Substitutions at the interface of a nanobody with a COG4315 family lipoprotein

Target sequence: MGKTLYGFKNDKFNKNNYTNQNAAHDAVWPIYETDQIVVPSTLDKNNFGSITLFGKKQLTYKGWPLYYFDQDGNTRGANKGISFPRAGVWPVVNKDIAAAPQ

Starting nanobody sequence: QVQLQESGGGLVQAGGSLRLSCAASGRTSSINAMGWFRQAPGKEREFVAAIMFVLGSTKYVDSVKGRFTISRDNSKNTVYLEMNSLKPEDTAVYYCGAARNFYIGRVTAGDFDYWGQGTQVTVSS

The two are predicted to dock like this:
Amino acid sequence: MGKTLYGFKNDKFNKNNYTNQNAAHDAVWPIYETDQIVVPSTLDKNNFGSITLFGKKQLTYKGWPLYYFDQDGNTRGANKGISFPRAGVWPVVNKDIAAAPQ
Amino acid sequence: QVQLQESGGGLVQAGGSLRLSCAASGRTSSINAMGWFRQAPGKEREFVAAIMFVLGSTKYVDSVKGRFTISRDNSKNTVYLEMNSLKPEDTAVYYCGAARNFYIGRVTAGDFDYWGQGTQVTVSS
Repeated sequence: MGKTLYGFKNDKFNKNNYTNQNAAHDAVWPIYETDQIVVPSTLDKNNFGSITLFGKKQLTYKGWPLYYFDQDGNTRGANKGISFPRAGVWPVVNKDIAAAPQ
Repeated sequence: QVQLQESGGGLVQAGGSLRLSCAASGRTSSINAMGWFRQAPGKEREFVAAIMFVLGSTKYVDSVKGRFTISRDNSKNTVYLEMNSLKPEDTAVYYCGAARNFYIGRVTAGDFDYWGQGTQVTVSS
């Protein structure tokens, strides 16, 4: 079990609408960068993608740009982001999530 | 800002093999995937194969599975298409494409931002 991955409700298919290069802002929900050596083993490998964003590469799943939540820290299974700032804003990405909207 | 150059096309008899290369240059650090499409006279451009850089995941059109293999040079600037057991139906201009944003689950020509000029593959019966 790895760190919890989140999507952002306002994102679109392969489009990050959250990250804006303000360090404090971006640090709350860091992107899952594709240079990570850990592959999310609980997700279907046939549904990954990647996007380029401000000189970095972010992994996507069914079109959802993937993020961590800073307050989860490095704790496996922590999912504090499901309610911050409120439920539904940052859904957990699981294998069966519906594809991101176009 | 990204230039793609295909090579390796030619004339080959049915059952033969060819290896296509696509060398990328320019601002290649933004590329997340590369792939091959082909277009026969009078037909629409058709997806052949793609490789996603971050996981090395590959996808093929059904008609080439088991015969064609896409791979990437460790330099990260060149992809190859090994074409074996070639058939006359494989005759087409083969185009290399590169994508900044990519999804392995559904590959279309519209996902690719940069294109090469194409290389002709002709398979004689």

The target was a predicted lipoprotein of the COG4315 family from Cytophagales, possibly a single domain of it. The site centred on a target strand running from F48 to T52, together with K57 on a strand and loop residues including F13, N14, T34, V39, N46 and N47. Both chains are numbered sequentially, without an antibody numbering scheme. All structures and effects on binding described here were computed, and none was measured.

In the starting model, the binder's CDR1 (S29 to N32) hydrogen-bonded to target S50, T52 and K57. In CDR2, M52, V54 and L55 packed against target T34, V39, F48 and G49. CDR3 lay along the strand, with F102 and I104 pairing backbone to backbone with target S50 and F48. Each candidate was made from the working design, the best binder up to that point, and its substitutions were retained only if it improved on that design. All substitutions refer to the binder.

Compared with the starting design, the binder carrying S30A/R100K showed essentially no change in predicted affinity. In CDR1, A30 kept the hydrogen bond that S30 had made to target T52, as expected for a bond made by the backbone. In CDR3, K100 lost the backbone bond from R100 to T52 and only grazed the strand. Neither that bond nor the serine hydroxyl appeared essential.

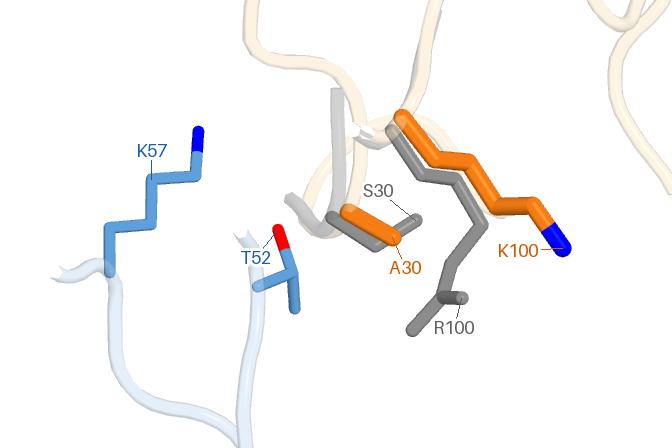
S30A and R100K near target T52 and K57, with old side chains in gray, new ones in orange and target residues in blue. These views use one predicted model apiece and draw its polar contacts as dashes; only those that persist from model to model count as bonds in the text.

Given I31L/L55A/F102A, the binder was predicted to bind far worse, and it could not be placed reliably on the target. I31 had bonded through its backbone to target K57, L55 had packed against target V39 and F48, and the F102 backbone had bonded to target N14 and S50. The two alanines removed much hydrophobic surface, but the effects could not be separated.

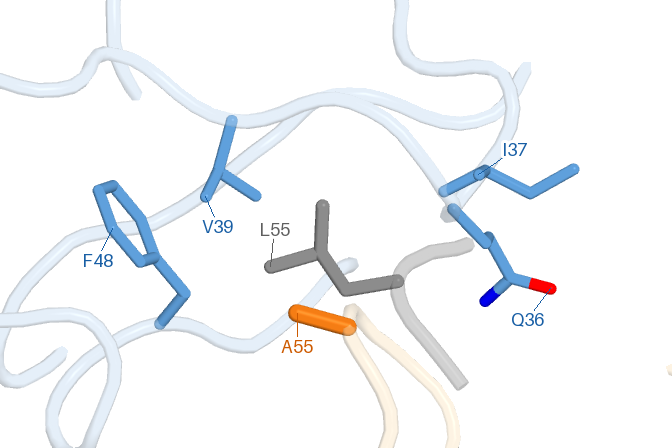
L55A with target Q36, I37, V39 and F48.

The modelled interface after F102L was much less stable, with no dependable binding mode. The bonds from this CDR3 residue to target N14 and S50 involved only its backbone, which leucine shares, so they did not explain the loss. The phenylalanine side chain may have held the loop in the shape needed to pair with the strand.

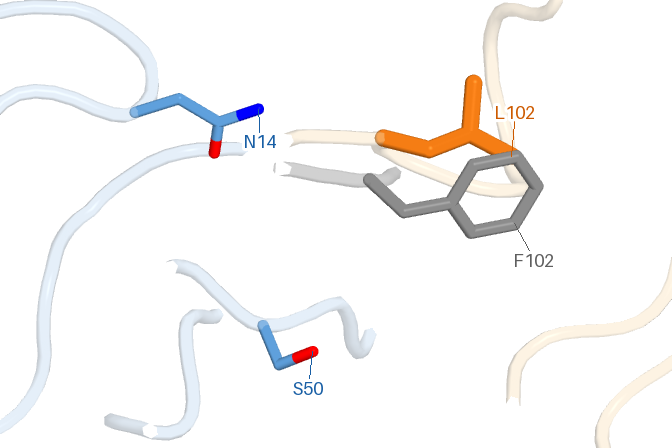
F102L with target N14 and S50.

In simulations of the complex, the V54D/G105Y/R106S variant bound far less favorably than the working design, and its position was uncertain. Aspartate put a charge where V54 had packed against target T34. In CDR3, tyrosine replaced a glycine lying just beside target N46, while R106 had only brushed target F13 and Q102. Burial of the charge or crowding of the loop could each have contributed.

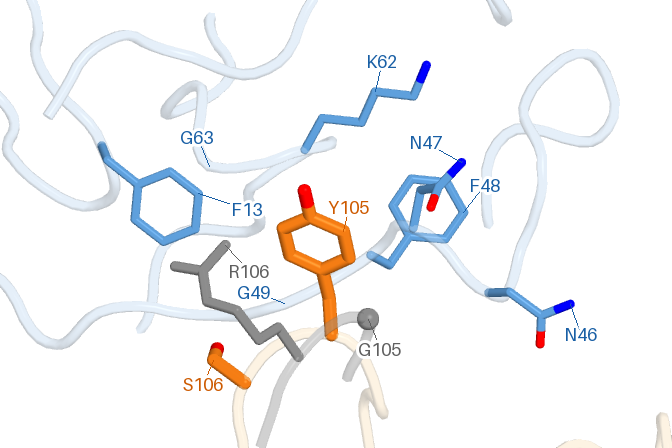
G105Y and R106S with target F13, N46 to G49, K62 and G63.

When N32Y/L55W/Y103Q was set against the working design, its predicted binding was far inferior, and no credible complex emerged. N32 had hydrogen-bonded to target S50 and T52. Y103, in CDR3, had packed against target F13, N47, F48 and K62 and hydrogen-bonded to N47. Two interface side chains became much bulkier while a third lost its ring, leaving several possible causes.

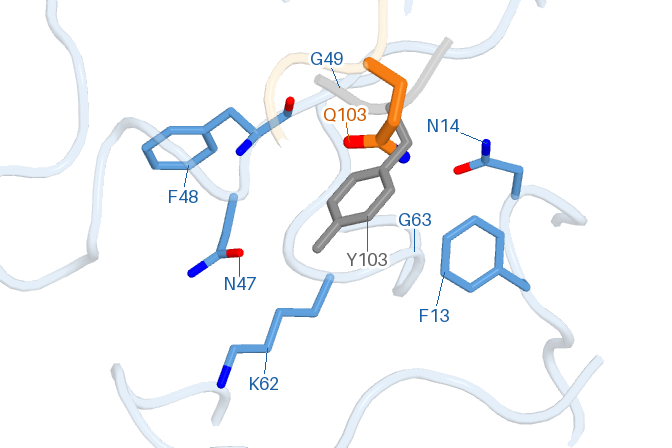
Y103Q with target F13, N14, N47 to G49, K62 and G63.

With S29T/S30L installed, the nanobody was predicted to be a roughly equivalent binder, and the starting design stayed in place. T29 and L30 preserved the backbone hydrogen bonds to target K57 and T52, respectively. This part of CDR1 evidently met the target through its main chain, which would explain its tolerance of both alanine and leucine at position 30.

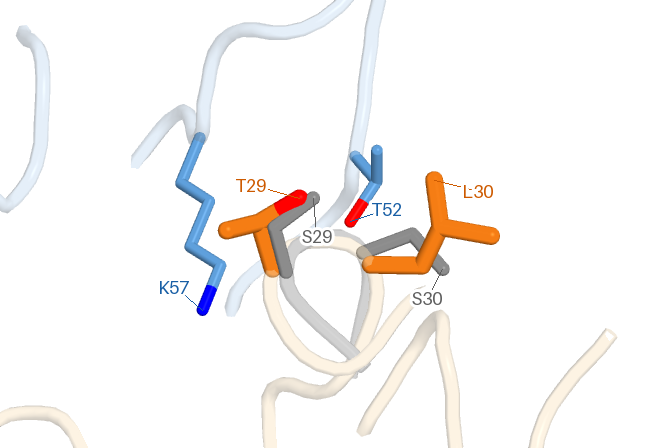
S29T and S30L with target T52 and K57.

Relative to the working design, the binder carrying S30L/D111S showed a gain in predicted affinity, and both substitutions were carried forward. Binder N32 gained packing against target I51, but L30 now only grazed target T52, and binder S29 lost its bond to target K57. Position 111 in CDR3 had no persistent target contact before or after. The contacts therefore gave no clear account of the gain. Since S30L had been neutral alongside S29T, removing the aspartate may have helped indirectly, although this was not tested alone.

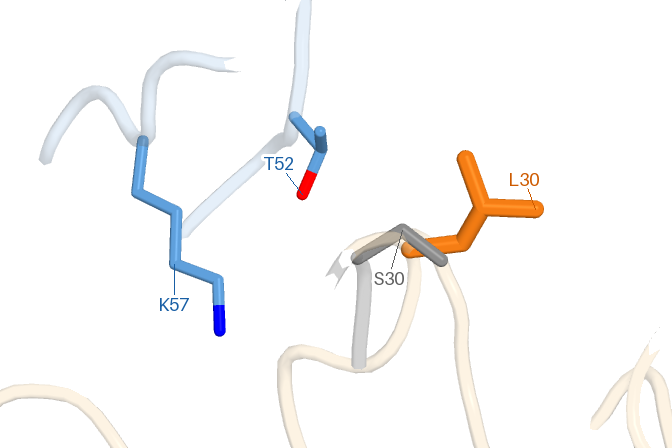
S30L with target T52 and K57.

The binder given N32Q/I104W was expected to bind far worse, and the model found no reliable placement for it. Glutamine keeps the amide of N32 but extends it by one carbon, possibly too far for target S50 and T52. Tryptophan introduced a large ring where I104 had fitted against target N46 and F48. Either could have disturbed the approach to the strand.

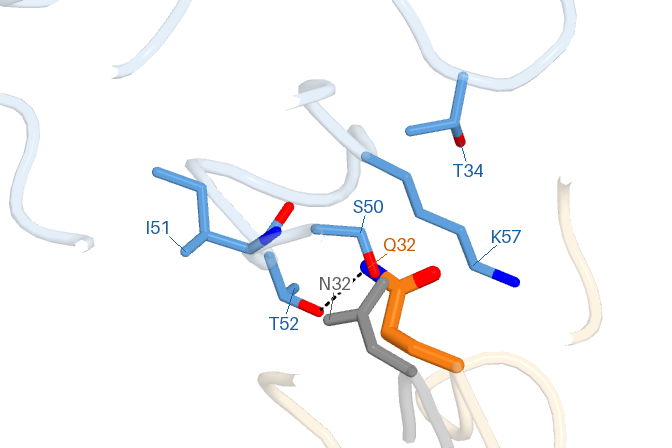
N32Q with target T34, S50, I51, T52 and K57.

After V54L/Y103M, the computed interface was much less stable and had no well-defined geometry. Leucine lengthened a CDR2 side chain that already touched target T34 and L59. Methionine could supply neither the flat ring that Y103 had laid against target F13, N47 and K62 nor a hydroxyl for bonding to N47. Their separate costs were unresolved.

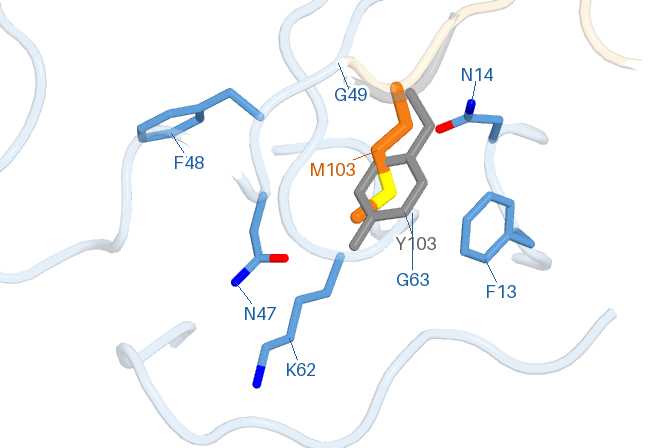
Y103M with target F13, N14, N47 to G49, K62 and G63.

In the modelled complex, the Y103R variant bound far less favorably than the working design, without settling into a trustworthy position. This substitution isolated the tyrosine. Arginine is long and can donate hydrogen bonds, but it is flexible and would bring a positive charge near target K62. It was apparently a poor replacement for a neutral ring against target F13 and N47.

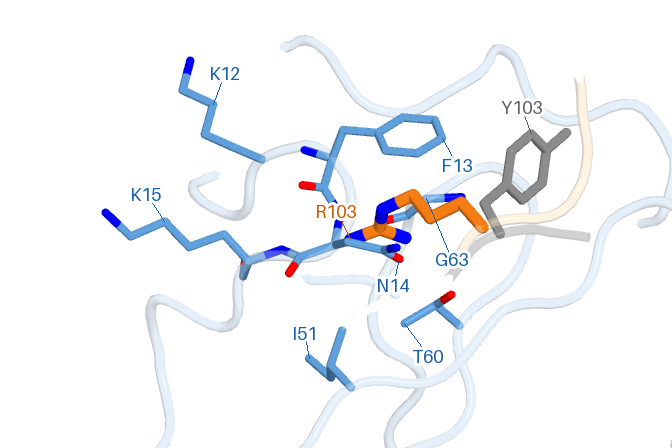
Y103R, overlaid on the earlier design's pose, with target K12 to K15, I51, T60 and G63.

The S29L/M52E/L55M variant was judged computationally to be far inferior to the working design, and its binding mode was unresolved. S29 had been at the margin of the interface, whereas binder M52 had packed against target F48 and G49, and L55 against target V39 and F48. A carboxylate on this nonpolar patch was a plausible cause, though M52E was not tested separately.

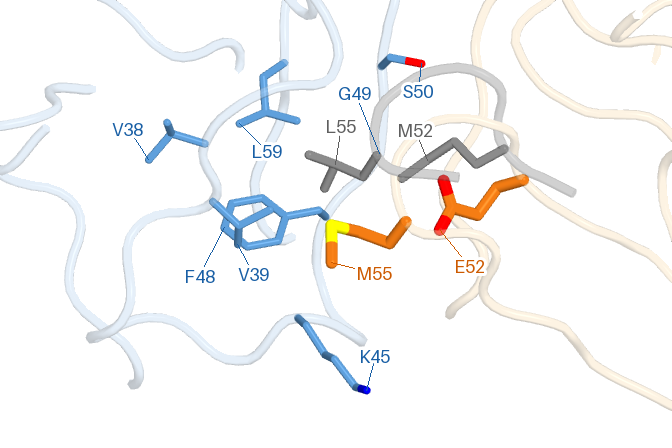
M52E and L55M with target V38, V39, K45, F48 to S50 and L59.

With I31D/N101W/F102W in place, the nanobody was predicted to be a far poorer binder, with no convincing fit to the site. Aspartate added a charge to a CDR1 residue whose backbone had bonded to target K57. The adjacent tryptophans enlarged CDR3 where N101 had packed against target I51 and F102 had paired with target S50. They may have obstructed that pairing, but no single cause was established.

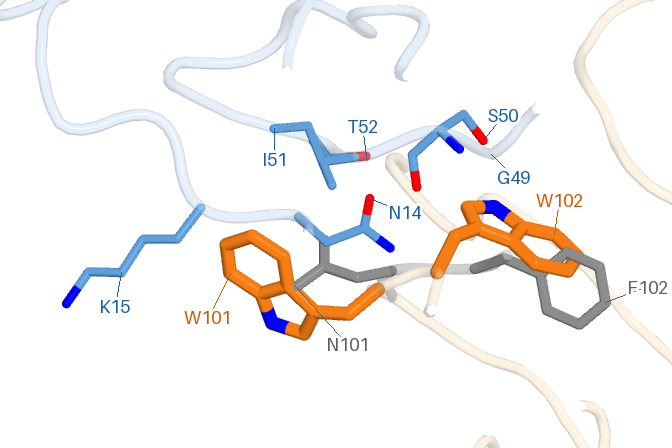
N101W and F102W, overlaid on the earlier design's pose, with target N14, K15 and G49 to T52.

In comparison with the working design, the binder carrying S57L showed higher predicted affinity and became the new working design. The CDR2 serine had made no lasting target contact, whereas leucine packed against target F48, joining binder M52, L55 and I104 around that ring. Target K57 also regained its bond to binder S29 and exchanged packing with binder N32 for packing with V54. The gain belonged to this one substitution and most plausibly came from covering more hydrophobic surface.

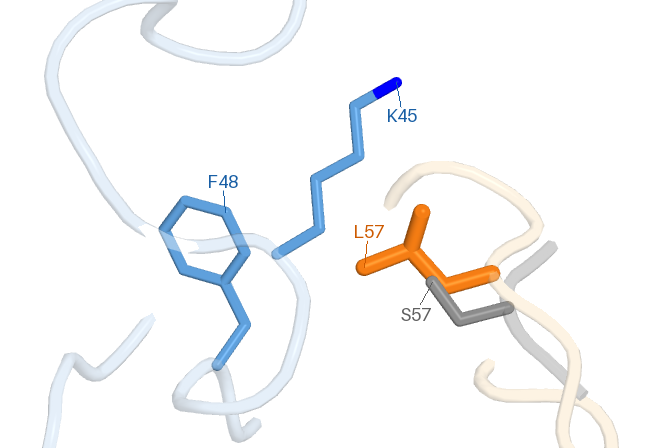
S57L with target K45 and F48.

Given Y103M/G105T, the binder was likely to bind far worse according to the model, which could not position it with confidence. Methionine again removed the ring that had met target F13 and N47. G105 had by then formed a backbone-to-backbone hydrogen bond with target N46, and a branched threonine may have disfavored the required conformation. The loss of the tyrosine might, however, have been enough.

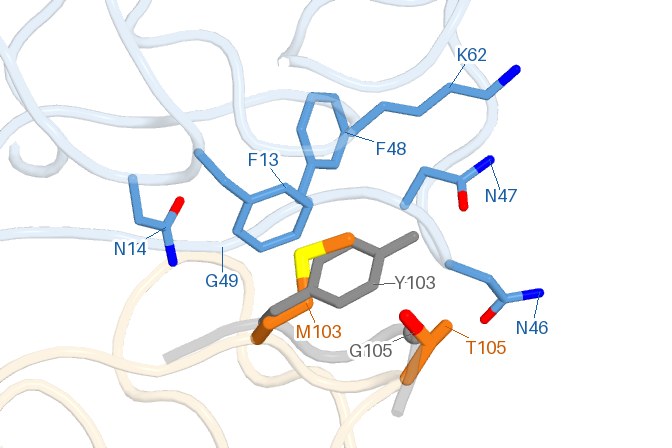
Y103M and G105T with target F13, N14, N46 to G49 and K62.

The interface after I104S was predicted to be much less stable, although a binding mode could still be described. S104 kept the main-chain pairing with target F48 and added hydrogen bonds to the backbone of target N46 and F48, but lost the isoleucine's packing against both. Elsewhere, binder N32 replaced V54 against target K57, and binder Y103 regained contact with target K62. The new hydrogen bonds apparently could not repay the lost nonpolar contact, perhaps because a serine hydroxyl bonds equally well to water.

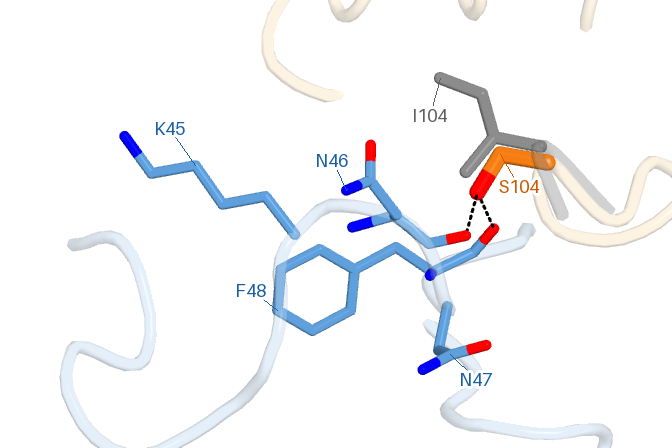
I104S with target K45 to F48.

In simulations, the V54L/F102Y/G105L variant bound far less favorably than the working design and lacked a reliable orientation. Each substitution added bulk at a contact: V54 had packed against target T34, S50 and K57, while F102 and G105 had paired with the backbone of target S50 and N46. Crowding was a reasonable inference, but its location could not be determined.

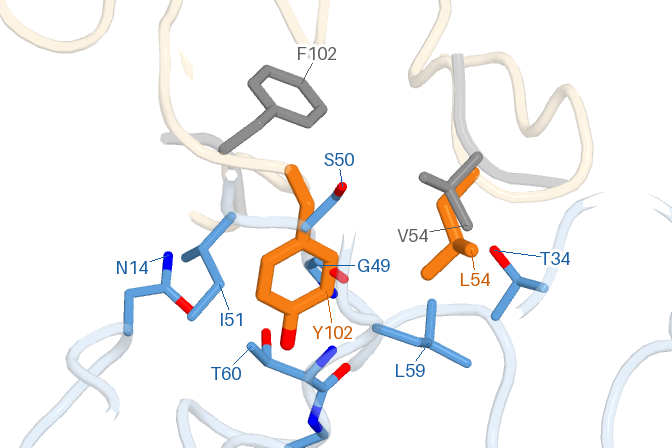
V54L and F102Y, overlaid on the earlier design's pose, with target N14, T34, G49 to I51 and L59 to Y61.

When I31M/V54A/G110E was set against the working design, its predicted binding was superior, and all three substitutions were kept. M31 preserved the backbone bond to target K57, and position 110 in CDR3 remained without a steady contact. A54 still packed against target T34 but withdrew from target S50 and K57. Meanwhile, binder N32 regained packing against K57, and binder L30 and N101 recovered hydrogen bonds to target T52. A smaller residue at 54 may have let the loops settle closer, consistent with the losses in candidates carrying leucine or aspartate there, but no variant isolated it.

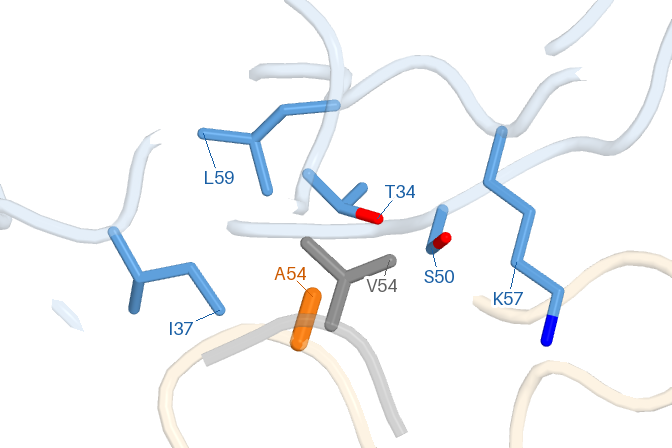
V54A with target T34, I37, S50, K57 and L59.

With N32D/L55M installed, the nanobody was predicted to be an inferior binder, and the working design was retained. M55 packed against target V39, F48 and L59, as leucine had. D32 kept the hydrogen bonds to target S50 and T52 and formed a salt bridge with target K57, but lost packing against I51 and K57, while binder L30 lost its bond to T52. The salt bridge may not have offset the cost of desolvating aspartate, or the more flexible methionine may have been responsible.

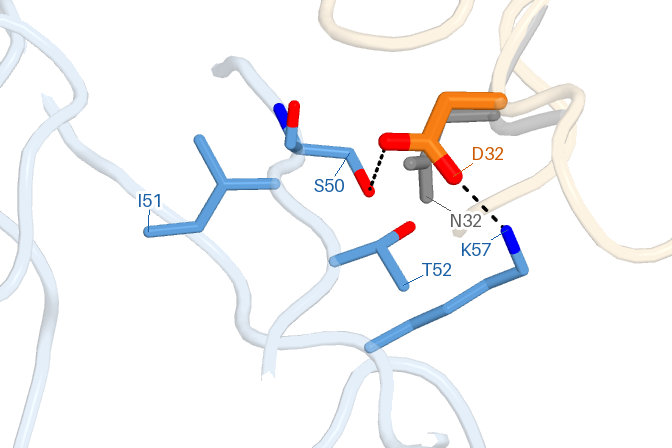
N32D with target S50, I51, T52 and K57.

Compared with the working design, the binder carrying Y103L showed a large loss of predicted affinity and could not be placed reliably. Y103 had packed against target F13, N47 and F48 and hydrogen-bonded to N47. Hydrophobicity alone was evidently insufficient. Together with the arginine, glutamine and methionine candidates, this suggested a need for the ring, its hydroxyl or both.

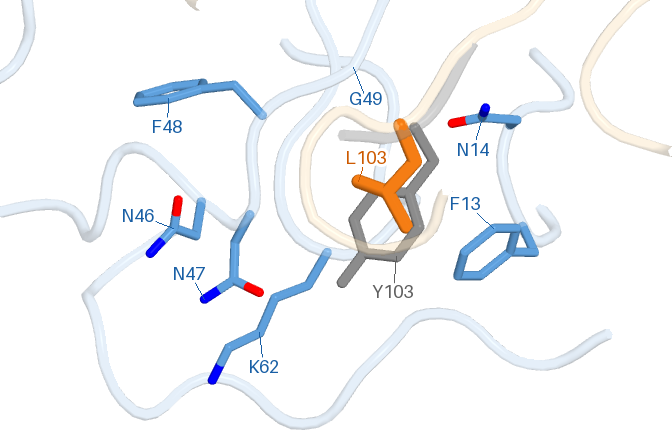
Y103L with target F13, N14, N46 to G49 and K62.

The best design overall therefore carried S30L/I31M/V54A/S57L/G110E/D111S. It was predicted to bind far better than the starting nanobody, with a confidently modelled interface.

Final nanobody sequence: QVQLQESGGGLVQAGGSLRLSCAASGRTSLMNAMGWFRQAPGKEREFVAAIMFALGLTKYVDSVKGRFTISRDNSKNTVYLEMNSLKPEDTAVYYCGAARNFYIGRVTAESFDYWGQGTQVTVSS

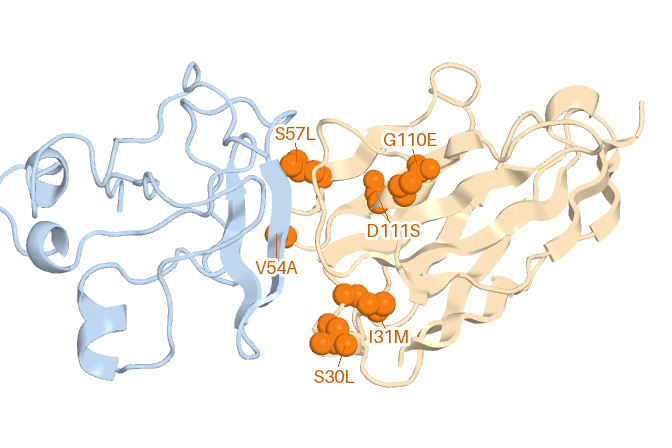
The final complex, with the target in pale blue, the binder in pale orange and side chains differing from the start as orange spheres.

Taken together, the predictions favored a binder whose CDR3 paired with the target's F48 to T52 strand and kept phenylalanine at 102, tyrosine at 103 and isoleucine at 104, each supported by a single substitution. They also favored nonpolar side chains around target F48, supplied by binder M52, L55, I104 and the added L57, which in the final model reached target K45 as well. With less certainty, because the substitutions came in groups, they favored a neutral asparagine at binder position 32 for target S50 and T52, a small residue at 54 against target T34, and glycine at 105. Binder positions 29 to 31 bonded through the backbone and accepted some variation. The changes to avoid were removing the aromatic residues of CDR3, trading hydrophobic packing for hydrogen bonds and, more tentatively, adding bulk along the strand or charge on the nonpolar face of CDR2.